The target is a glutaredoxin domain-containing protein from Falseniella ignava: MNRLFYSDKCPQTEPFMAQLDQHQIPYEAININESIANLKQFLQYRDQRNEFDAIRQTAVGVPLLIDSSDHLYFDVQQAVEQLA

The starting binder is an antibody Fv: VH: DVQLQESGPSLVKPSQTLSLTCSVTGDSVSRLSESWIRKFPGNRLEYMGYVSSGGRTYYNPSLKSRISITRDTSKNQYYLDLNSVTTEDTATYYCANTTGDYWGQGTLVTVSA VL: DIVLTQSPATLSVTPGNSVSLSCRASQSVNIFLHWYQQKSHESPRLLIKYSSKLDSGIPSRFRGRGRGTRFRLSINSVETEDFGMYFCQQNQELNVTFGGGTKLEIK

Predicted starting complex, target first:
Amino acid sequence: MNRLFYSDKCPQTEPFMAQLDQHQIPYEAININESIANLKQFLQYRDQRNEFDAIRQTAVGVPLLIDSSDHLYFDVQQAVEQLA
Amino acid sequence: DVQLQESGPSLVKPSQTLSLTCSVTGDSVSRLSESWIRKFPGNRLEYMGYVSSGGRTYYNPSLKSRISITRDTSKNQYYLDLNSVTTEDTATYYCANTTGDYWGQGTLVTVSA
Amino acid sequence: DIVLTQSPATLSVTPGNSVSLSCRASQSVNIFLHWYQQKSHESPRLLIKYSSKLDSGIPSRFRGRGRGTRFRLSINSVETEDFGMYFCQQNQELNVTFGGGTKLEIK
């Protein structure tokens, strides 16, 4: 199951979700602001994955789609290209 | 075996609201994302908008002030409302899933005094 | 809006010959370009998705190619059932647009 980590405070969330919906890519939506448990799930990726190296100092790193093989997508167009 | 079927009036007067229903069998509206598309005389297709499986909507900017797309999960139906119609809204109206795999048969709606 | 320009507007062909239909986008749509067939009194039928992916049940004589702004649909050895309208459609943006169509008719 694909997992979308997002913040309900982030203006990029709605465009990202809209593209996933348009292309009927299923996902579980995980709001990092909803609970500490959700935030901790996200932080395990953010703290450990090299894909965050370029953005760690300038952005939170959401929205982030993670597929069932643990591949990370920060760019929804790339996610659609691979998963649709 | 997903099937979509449009229903509603075939004749609507100018300034009234055009209201159509898309009935779904073979799957649930809670799992589908659905679009409305219309075909004008002369074979021009126009995308009108969608409602997602999570209930989010998107509307074509050219229609945004006049259009509403909704659904009723208990009836397994989608709805299109287009307000303040003119003769230029005369078209065949289709419901389809957002990836275009399933289309209804289409329904011709004529807007005439 | 992303404008899709299809050419030619009408294409006359003898069954058995091959044809190629063009769709040009006013700006890049990457691979998010799809092809539909529509015959008289029928709903559109998806043929090619994501530029080159044949939809399930579509005959292999149909082939799509392209990326960015230039796309083509080829039909190898046209059959009588292939006559009708062909539309390209982009969903690179949420504001989905269609081309004006190419009519494929018997010569």

H: and L: mark the antibody's heavy and light chains, each numbered sequentially; residues without a prefix belong to the target. The site is mostly helical. The heavy chain meets the stretch from Met17 to Tyr27, while the light chain reaches from Ala18, Gln19 and His23 across to Gln77, Val80, Glu81 and Ala84.

All structures and binding changes here are computational predictions, not experimental observations. Each round is built on and compared with the reference, the best design so far.

## Round 1: L:Glu93

L:Glu93Ser, in CDR-L3, leaves predicted binding about the same and is not kept. Both side chains only graze Gln19, which suggests that the negative charge contributes little here.

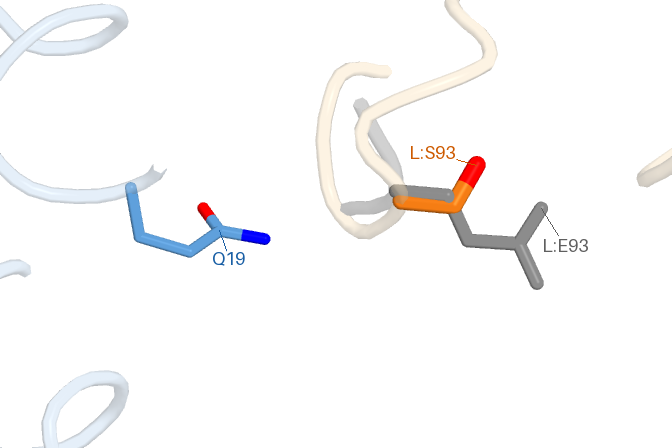
L:Glu93Ser beside Gln19, with the old side chain gray, the new one orange and the target blue. Throughout, dashed lines are the polar contacts of just the one model drawn; a bond that most other predictions lack is treated as absent in the text.

## Round 2: CDR-H2, H3 and L3

Together, H:Arg56Met, H:Asn97Thr and L:Gln92Asn rank far lower. In the reference, H:Arg56 forms a salt bridge with Asp21, hydrogen-bonds to Tyr27 and lies against Met17. H:Asn97 bonds to Gln24, and the L:Gln92 backbone to Gln19. Uncharged methionine cannot keep the salt bridge, a plausible cause, though the variant has no reliable bound structure to inspect.

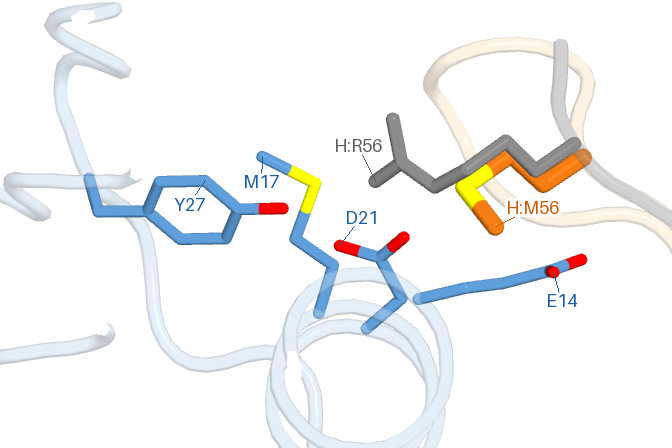
H:Arg56Met with Glu14, Met17, Asp21 and Tyr27.

## Round 3: Along CDR-L3

L:Asn91Thr, L:Gln92Asn and L:Glu93Ser rank about level with the reference, which stays. L:Thr91 gains a backbone hydrogen bond to His23, L:Asn92 keeps the bond to Gln19 and adds bonding to Gln77, and L:Ser93 remains marginal. Extra hydrogen bonds need not bring a gain, perhaps because exposed polar groups give up water to form them.

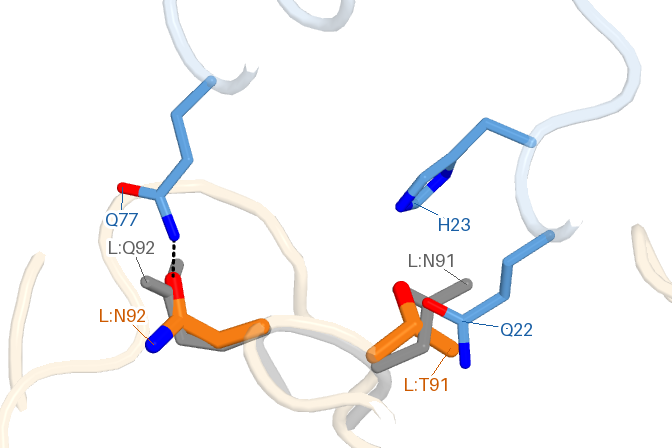
L:Asn91Thr and L:Gln92Asn with Gln22, His23 and Gln77.

## Round 4: CDR-H1, H3 and L1

Predicted binding is much weaker with H:Ser33Gly, H:Thr99Asn and L:Phe32Leu. H:Ser33 hardly reaches the target, but H:Thr99 sits against His23 and Gln24, bonding to the latter, and L:Phe32 covers His23, Gln77 and Val80. The fit around His23 may suffer, although the new contacts are uncertain.

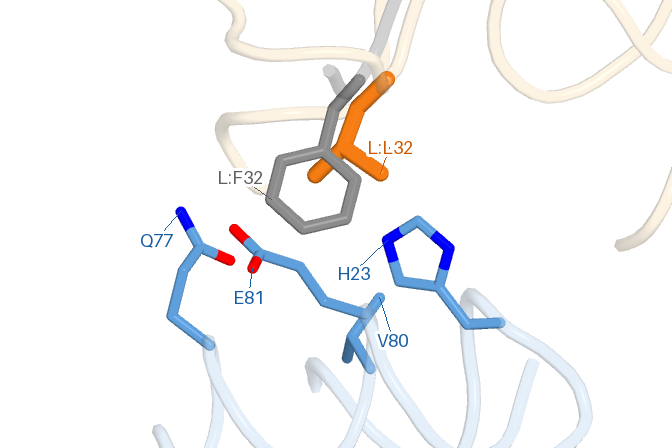
L:Phe32Leu with His23, Gln77, Val80 and Glu81.

## Round 5: CDR-H2, L1 and L2

H:Ser52Asn, L:Asn30Lys and L:Tyr50Gly are expected to hurt. Originally H:Ser52 touches Asp21, L:Asn30 skims Glu81, and L:Tyr50 rests on His23 and Ala84 while bonding to the histidine. Glycine removes that whole side chain, but without a dependable model of the complex the loss cannot be assigned to it.

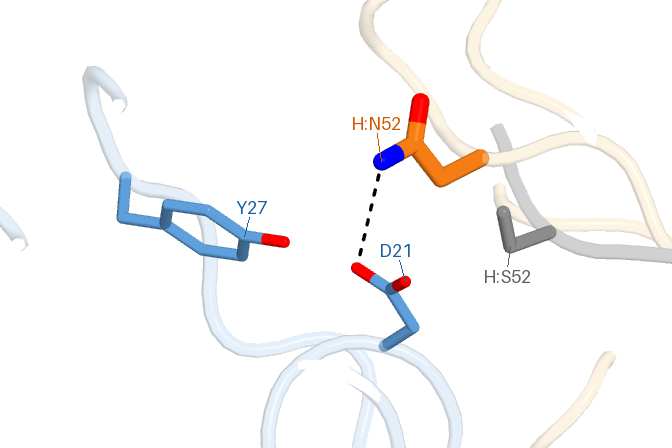
H:Ser52Asn with Asp21 and Tyr27.

## Round 6: L:Phe32

On its own, L:Phe32Trp in CDR-L1 is predicted to impair binding. The larger indole may not fit where the phenyl ring meets His23, Gln77 and Val80. This is an inference, since the variant cannot be placed reliably.

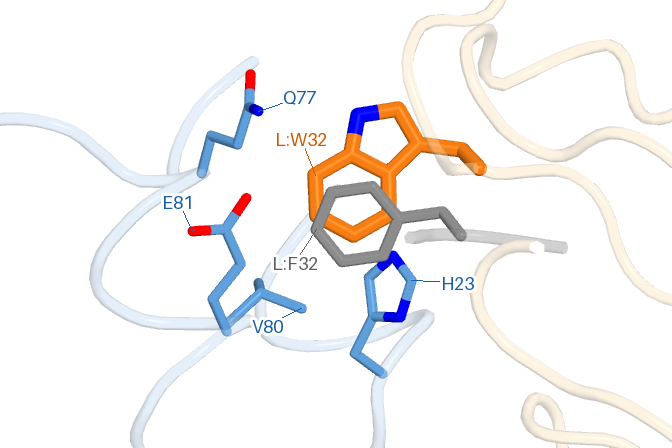
L:Phe32Trp with His23, Gln77, Val80 and Glu81.

## Round 7: CDR-H2, H3 and L3

The combination of H:Ser52Asn, H:Arg56Asn, H:Asn97Leu and L:Asn91His ranks far lower. Its bound geometry is unresolved, but asparagine cannot replace the charge of H:Arg56 at Asp21, and a leucine side chain cannot hydrogen-bond to Gln24. As in round 2, losing the arginine is one suspect among several.

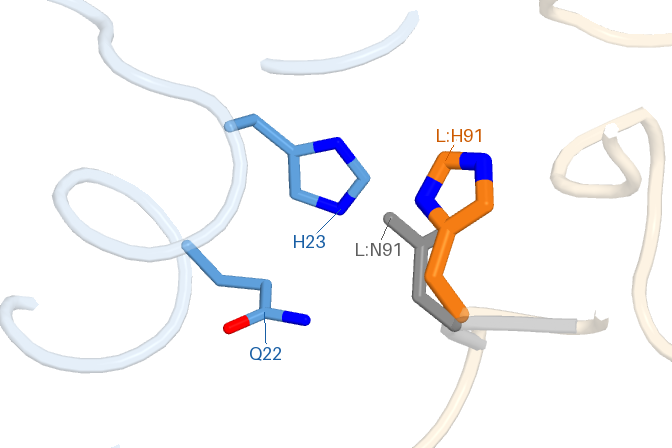
L:Asn91His laid onto the earlier design's pose, with Gln22 and His23.

## Round 8: Aromatic residues and H:Thr98

H:Tyr50Ile, H:Thr98Val, L:Phe32Thr and L:Tyr50Ile leave the ranking about unchanged and are not carried forward. H:Ile50 and H:Val98 still touch Gln22 but lose their predecessors' hydrogen bonds to the Ala18 and Gln22 backbones. L:Thr32 retains only His23, L:Ile50 makes little contact, and CDR-H3 loses its bonds to Gln24.

Meanwhile H:Tyr58 comes against Ala18 and Asp21 and bonds to the aspartate, which may compensate. In this combination, at least, the replaced rings are dispensable.

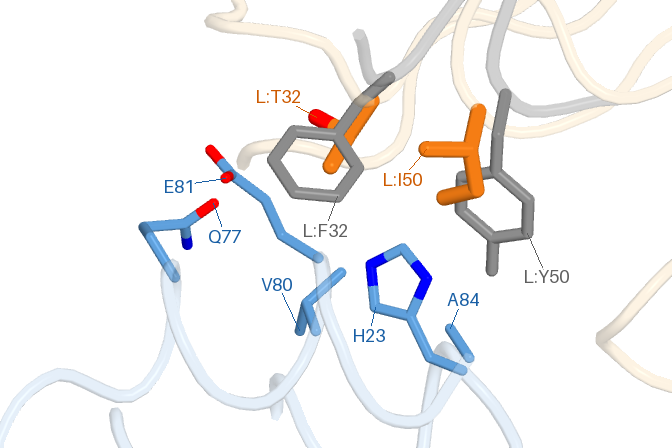
L:Phe32Thr and L:Tyr50Ile with His23, Gln77, Val80 and Ala84.

## Round 9: H:Arg56, H:Thr98 and L:Val96

H:Arg56Ile, H:Thr98Lys and L:Val96Gln are predicted to impair binding severely. Asp21 loses its charged partner, and longer side chains replace the threonine bonded to Gln22 and the CDR-L3 valine just beside it. Crowding is possible, though no trustworthy structure shows it.

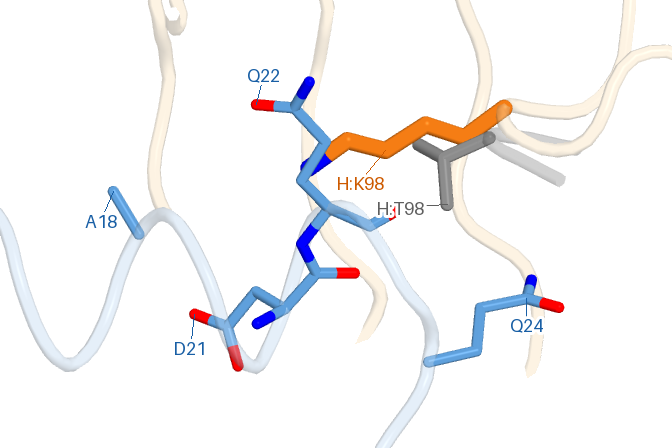
H:Thr98Lys with Ala18, Asp21, Gln22 and Gln24.

## Round 10: CDR-H3, L1 and L3

With H:Thr98Arg, L:Ile31Phe, L:Asn91Gly and L:Gln92Ile, the design ranks far lower. Bulk is added where H:Thr98 meets Gln22 and L:Ile31 meets Glu81, while glycine may loosen CDR-L3 near its bond to Gln19. The new arrangement is uncertain, and any of these could matter.

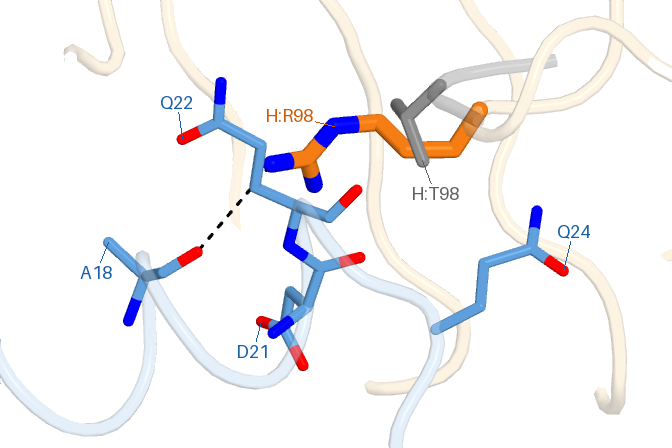
H:Thr98Arg with Ala18, Asp21, Gln22 and Gln24.

## Round 11: CDR-H2, H3, L1 and L2

H:Arg56Asn, H:Thr99Val, L:Phe32Lys and L:Tyr50Leu are expected to hurt badly. They remove the charge facing Asp21, the hydroxyl bonded to Gln24 and the rings around His23. Lysine may also sit poorly beside nonpolar Val80, although the modelled complex is too uncertain to tell.

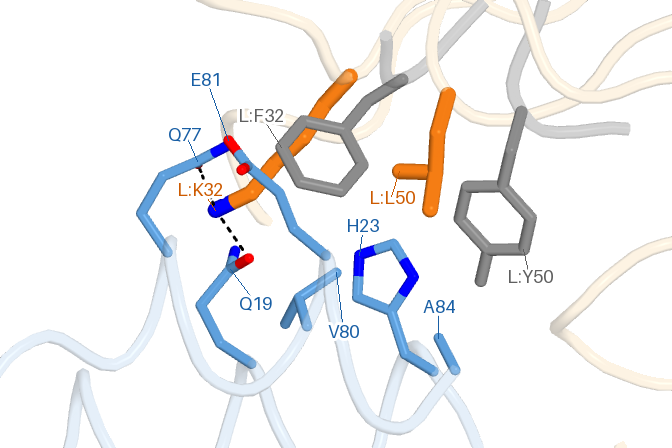
L:Phe32Lys and L:Tyr50Leu with His23, Gln77, Val80 and Ala84.

## Round 12: CDR-H2, L1 and L3

H:Tyr50Glu, H:Arg56Glu, L:Phe32Leu and L:Leu94Ile make predicted binding far weaker. No clear binding mode emerges. The glutamates probably repel Asp21, which the arginine attracts, and the light-chain mutations reshape the surfaces facing His23, Ala18 and Gln19. The starting design is still the reference.

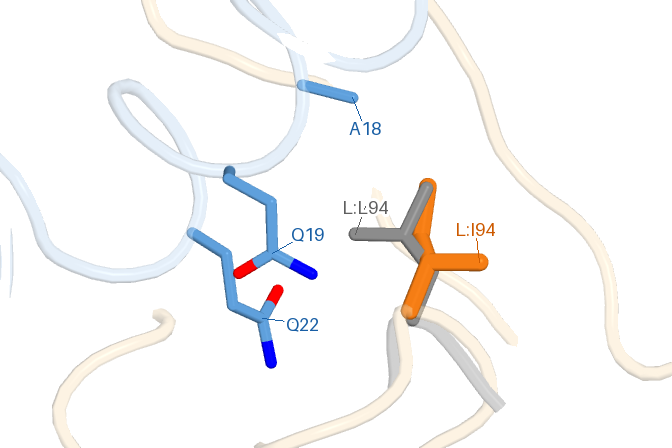
L:Leu94Ile laid onto the earlier design's pose, with Ala18, Gln19 and Gln22.

## Round 13: CDR-H3, L2 and L3

H:Thr98Ser, L:Lys53Arg, L:Asn91Thr and L:Gln92Tyr rank higher and become part of the reference. H:Ser98 stays against Gln22, here without threonine's hydrogen bond. L:Arg53 bonds to the backbone of Glu81 as well as Ala84, and H:Ser33 gains a bond to the Asp21 backbone.

The CDR-L3 backbone adds bonds to His23 and Gln77, and L:Tyr92 leans on Gln77. Those backbone bonds also appear in round 3 without benefit, so the gain may lie in the tyrosine packing or the other changes.

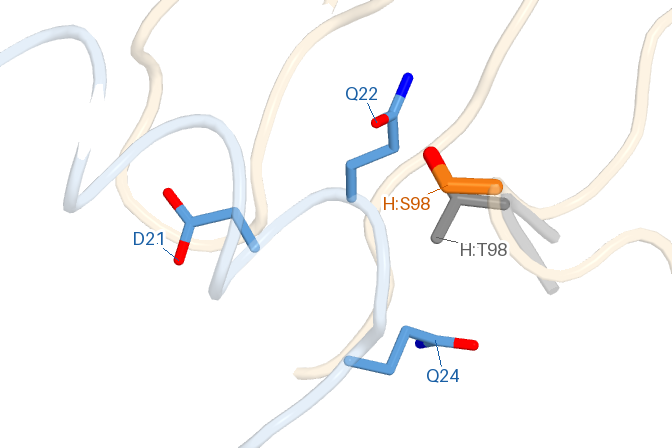
H:Thr98Ser with Asp21, Gln22 and Gln24.

## Round 14: H:Arg31

H:Arg31Ser, in CDR-H1, is expected to make little difference and is not retained. The arginine has no stable contact and serine only brushes Gln24, consistent with a peripheral position. New packing between L:Phe32 and Glu81 brings no evident benefit.

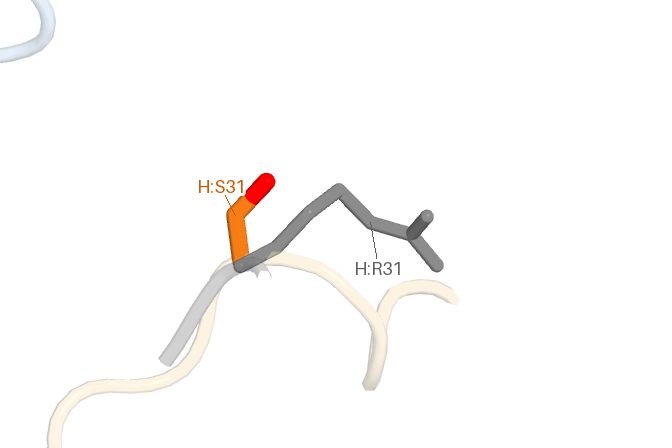
H:Arg31Ser, with no target residue near enough to draw.

## Round 15: H:Tyr50

Predicted binding is stronger with H:Tyr50Leu in CDR-H2, and the mutation is kept. Tyrosine's hydrogen bond to the Ala18 backbone gives way to leucine packing against Gln22, and L:Arg53 loses its bond to Glu81. A compact nonpolar fit seems to be worth more here than those hydrogen bonds.

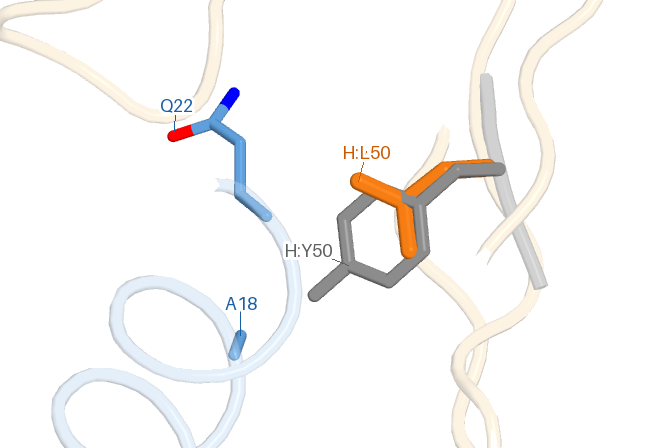
H:Tyr50Leu with Ala18 and Gln22.

## Round 16: CDR-H3 and L1

H:Asn97Thr, L:Asn30Arg and L:Ile31Asn are predicted to improve binding, giving a new reference. Where L:Asn30 has a hydrogen bond to Glu81, L:Arg30 lies along that glutamate and forms salt bridges with it and Asp75. L:Asn31 preserves the packing against Glu81, while H:Thr97 gives up a by now faint contact with Gln24. Charge pairing is the likeliest explanation, though the arginine is not tested alone.

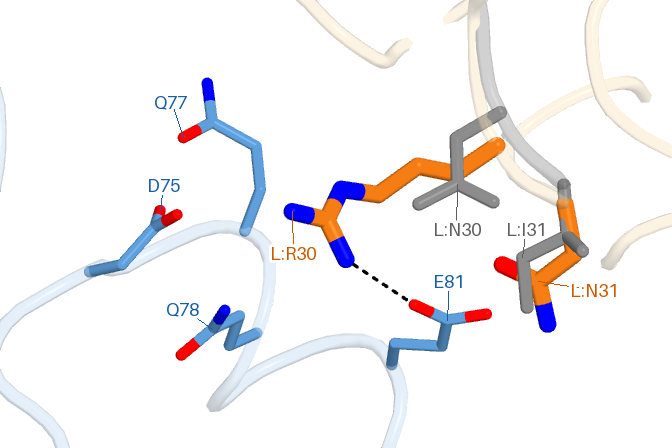
L:Asn30Arg and L:Ile31Asn with Asp75, Gln77, Gln78 and Glu81.

## Round 17: L:Val96

L:Val96Phe, in CDR-L3, ranks far lower. Phenylalanine presses against Gln22, which valine scarcely reaches, and H:Tyr58 gains contact with Ala18 and Asp21. However, H:Ser52 loses its hydrogen bond to Asp21, H:Arg56 its packing against Glu14, and L:Arg30 its salt bridge to Glu81. The added bulk appears to shift both chains on the target.

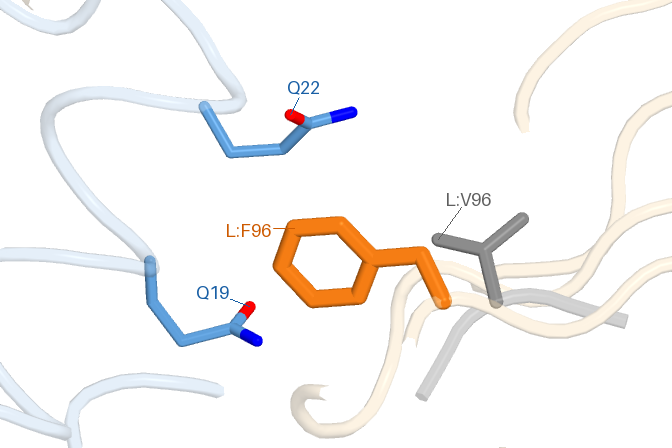
L:Val96Phe with Gln19 and Gln22.

## Round 18: H:Leu50

The reversion H:Leu50Tyr weakens predicted binding, so leucine stays. The bond to Ala18 returns in place of packing against Gln22. H:Ser98 loses the bond to the Gln22 backbone that it makes in the current reference, and H:Thr99 no longer rests on His23. This agrees with round 15 and suggests that tyrosine disturbs the seating of CDR-H3.

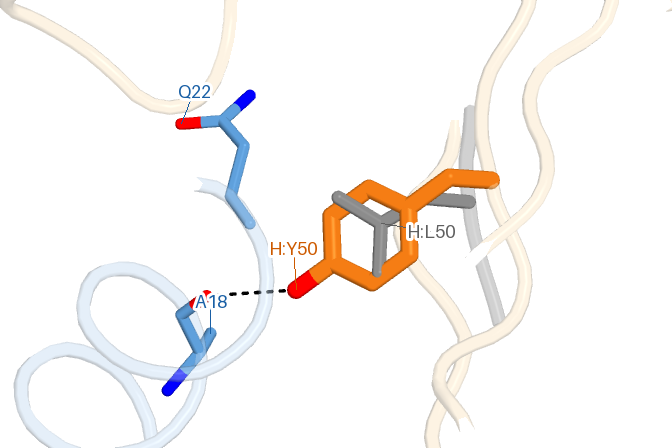
H:Leu50Tyr with Ala18 and Gln22.

## What the predictions favor

The best design comes from round 16 and ranks far above the start: VH: DVQLQESGPSLVKPSQTLSLTCSVTGDSVSRLSESWIRKFPGNRLEYMGLVSSGGRTYYNPSLKSRISITRDTSKNQYYLDLNSVTTEDTATYYCATSTGDYWGQGTLVTVSA VL: DIVLTQSPATLSVTPGNSVSLSCRASQSVRNFLHWYQQKSHESPRLLIKYSSRLDSGIPSRFRGRGRGTRFRLSINSVETEDFGMYFCQQTYELNVTFGGGTKLEIK

It carries H:Tyr50Leu, H:Asn97Thr, H:Thr98Ser, L:Asn30Arg, L:Ile31Asn, L:Lys53Arg, L:Asn91Thr and L:Gln92Tyr, and its interface is predicted with confidence.

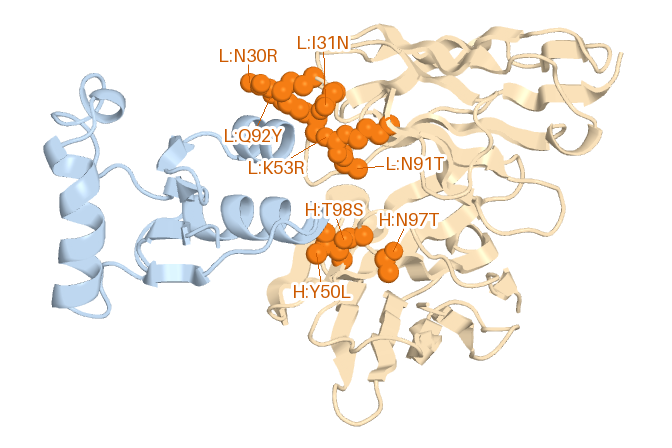
The final complex, target pale blue and binder pale orange, with side chains that differ from the start as orange spheres.

The predictions favor positive charge at both acidic parts of the site: H:Arg56 at Asp21, and L:Arg30 at Asp75 and Glu81, with framework L:Arg67 also pairing with Glu81. Every variant lacking H:Arg56 ranks far lower, though each carries other mutations.

Around Gln22 they favor modest side chains: nonpolar H:Leu50 and L:Val96, both supported by single mutations, and a small residue such as H:Ser98. H:Thr99, L:Phe32 and L:Tyr50 surround His23, although the rings can be replaced in one combination. L:Tyr92 supplies packing at Gln77 and L:Leu94 at Pro15, Ala18 and Gln19. Small polar H:Ser33 and H:Ser52 bond to Asp21, and L:Arg53 reaches the Ala84 backbone.

The clearest choices to avoid are H:Tyr50, L:Trp32 and especially L:Phe96, each bulkier than the favored residue. Combined mutations also argue, less directly, against long basic side chains in place of H:Ser98 and acidic ones facing Asp21.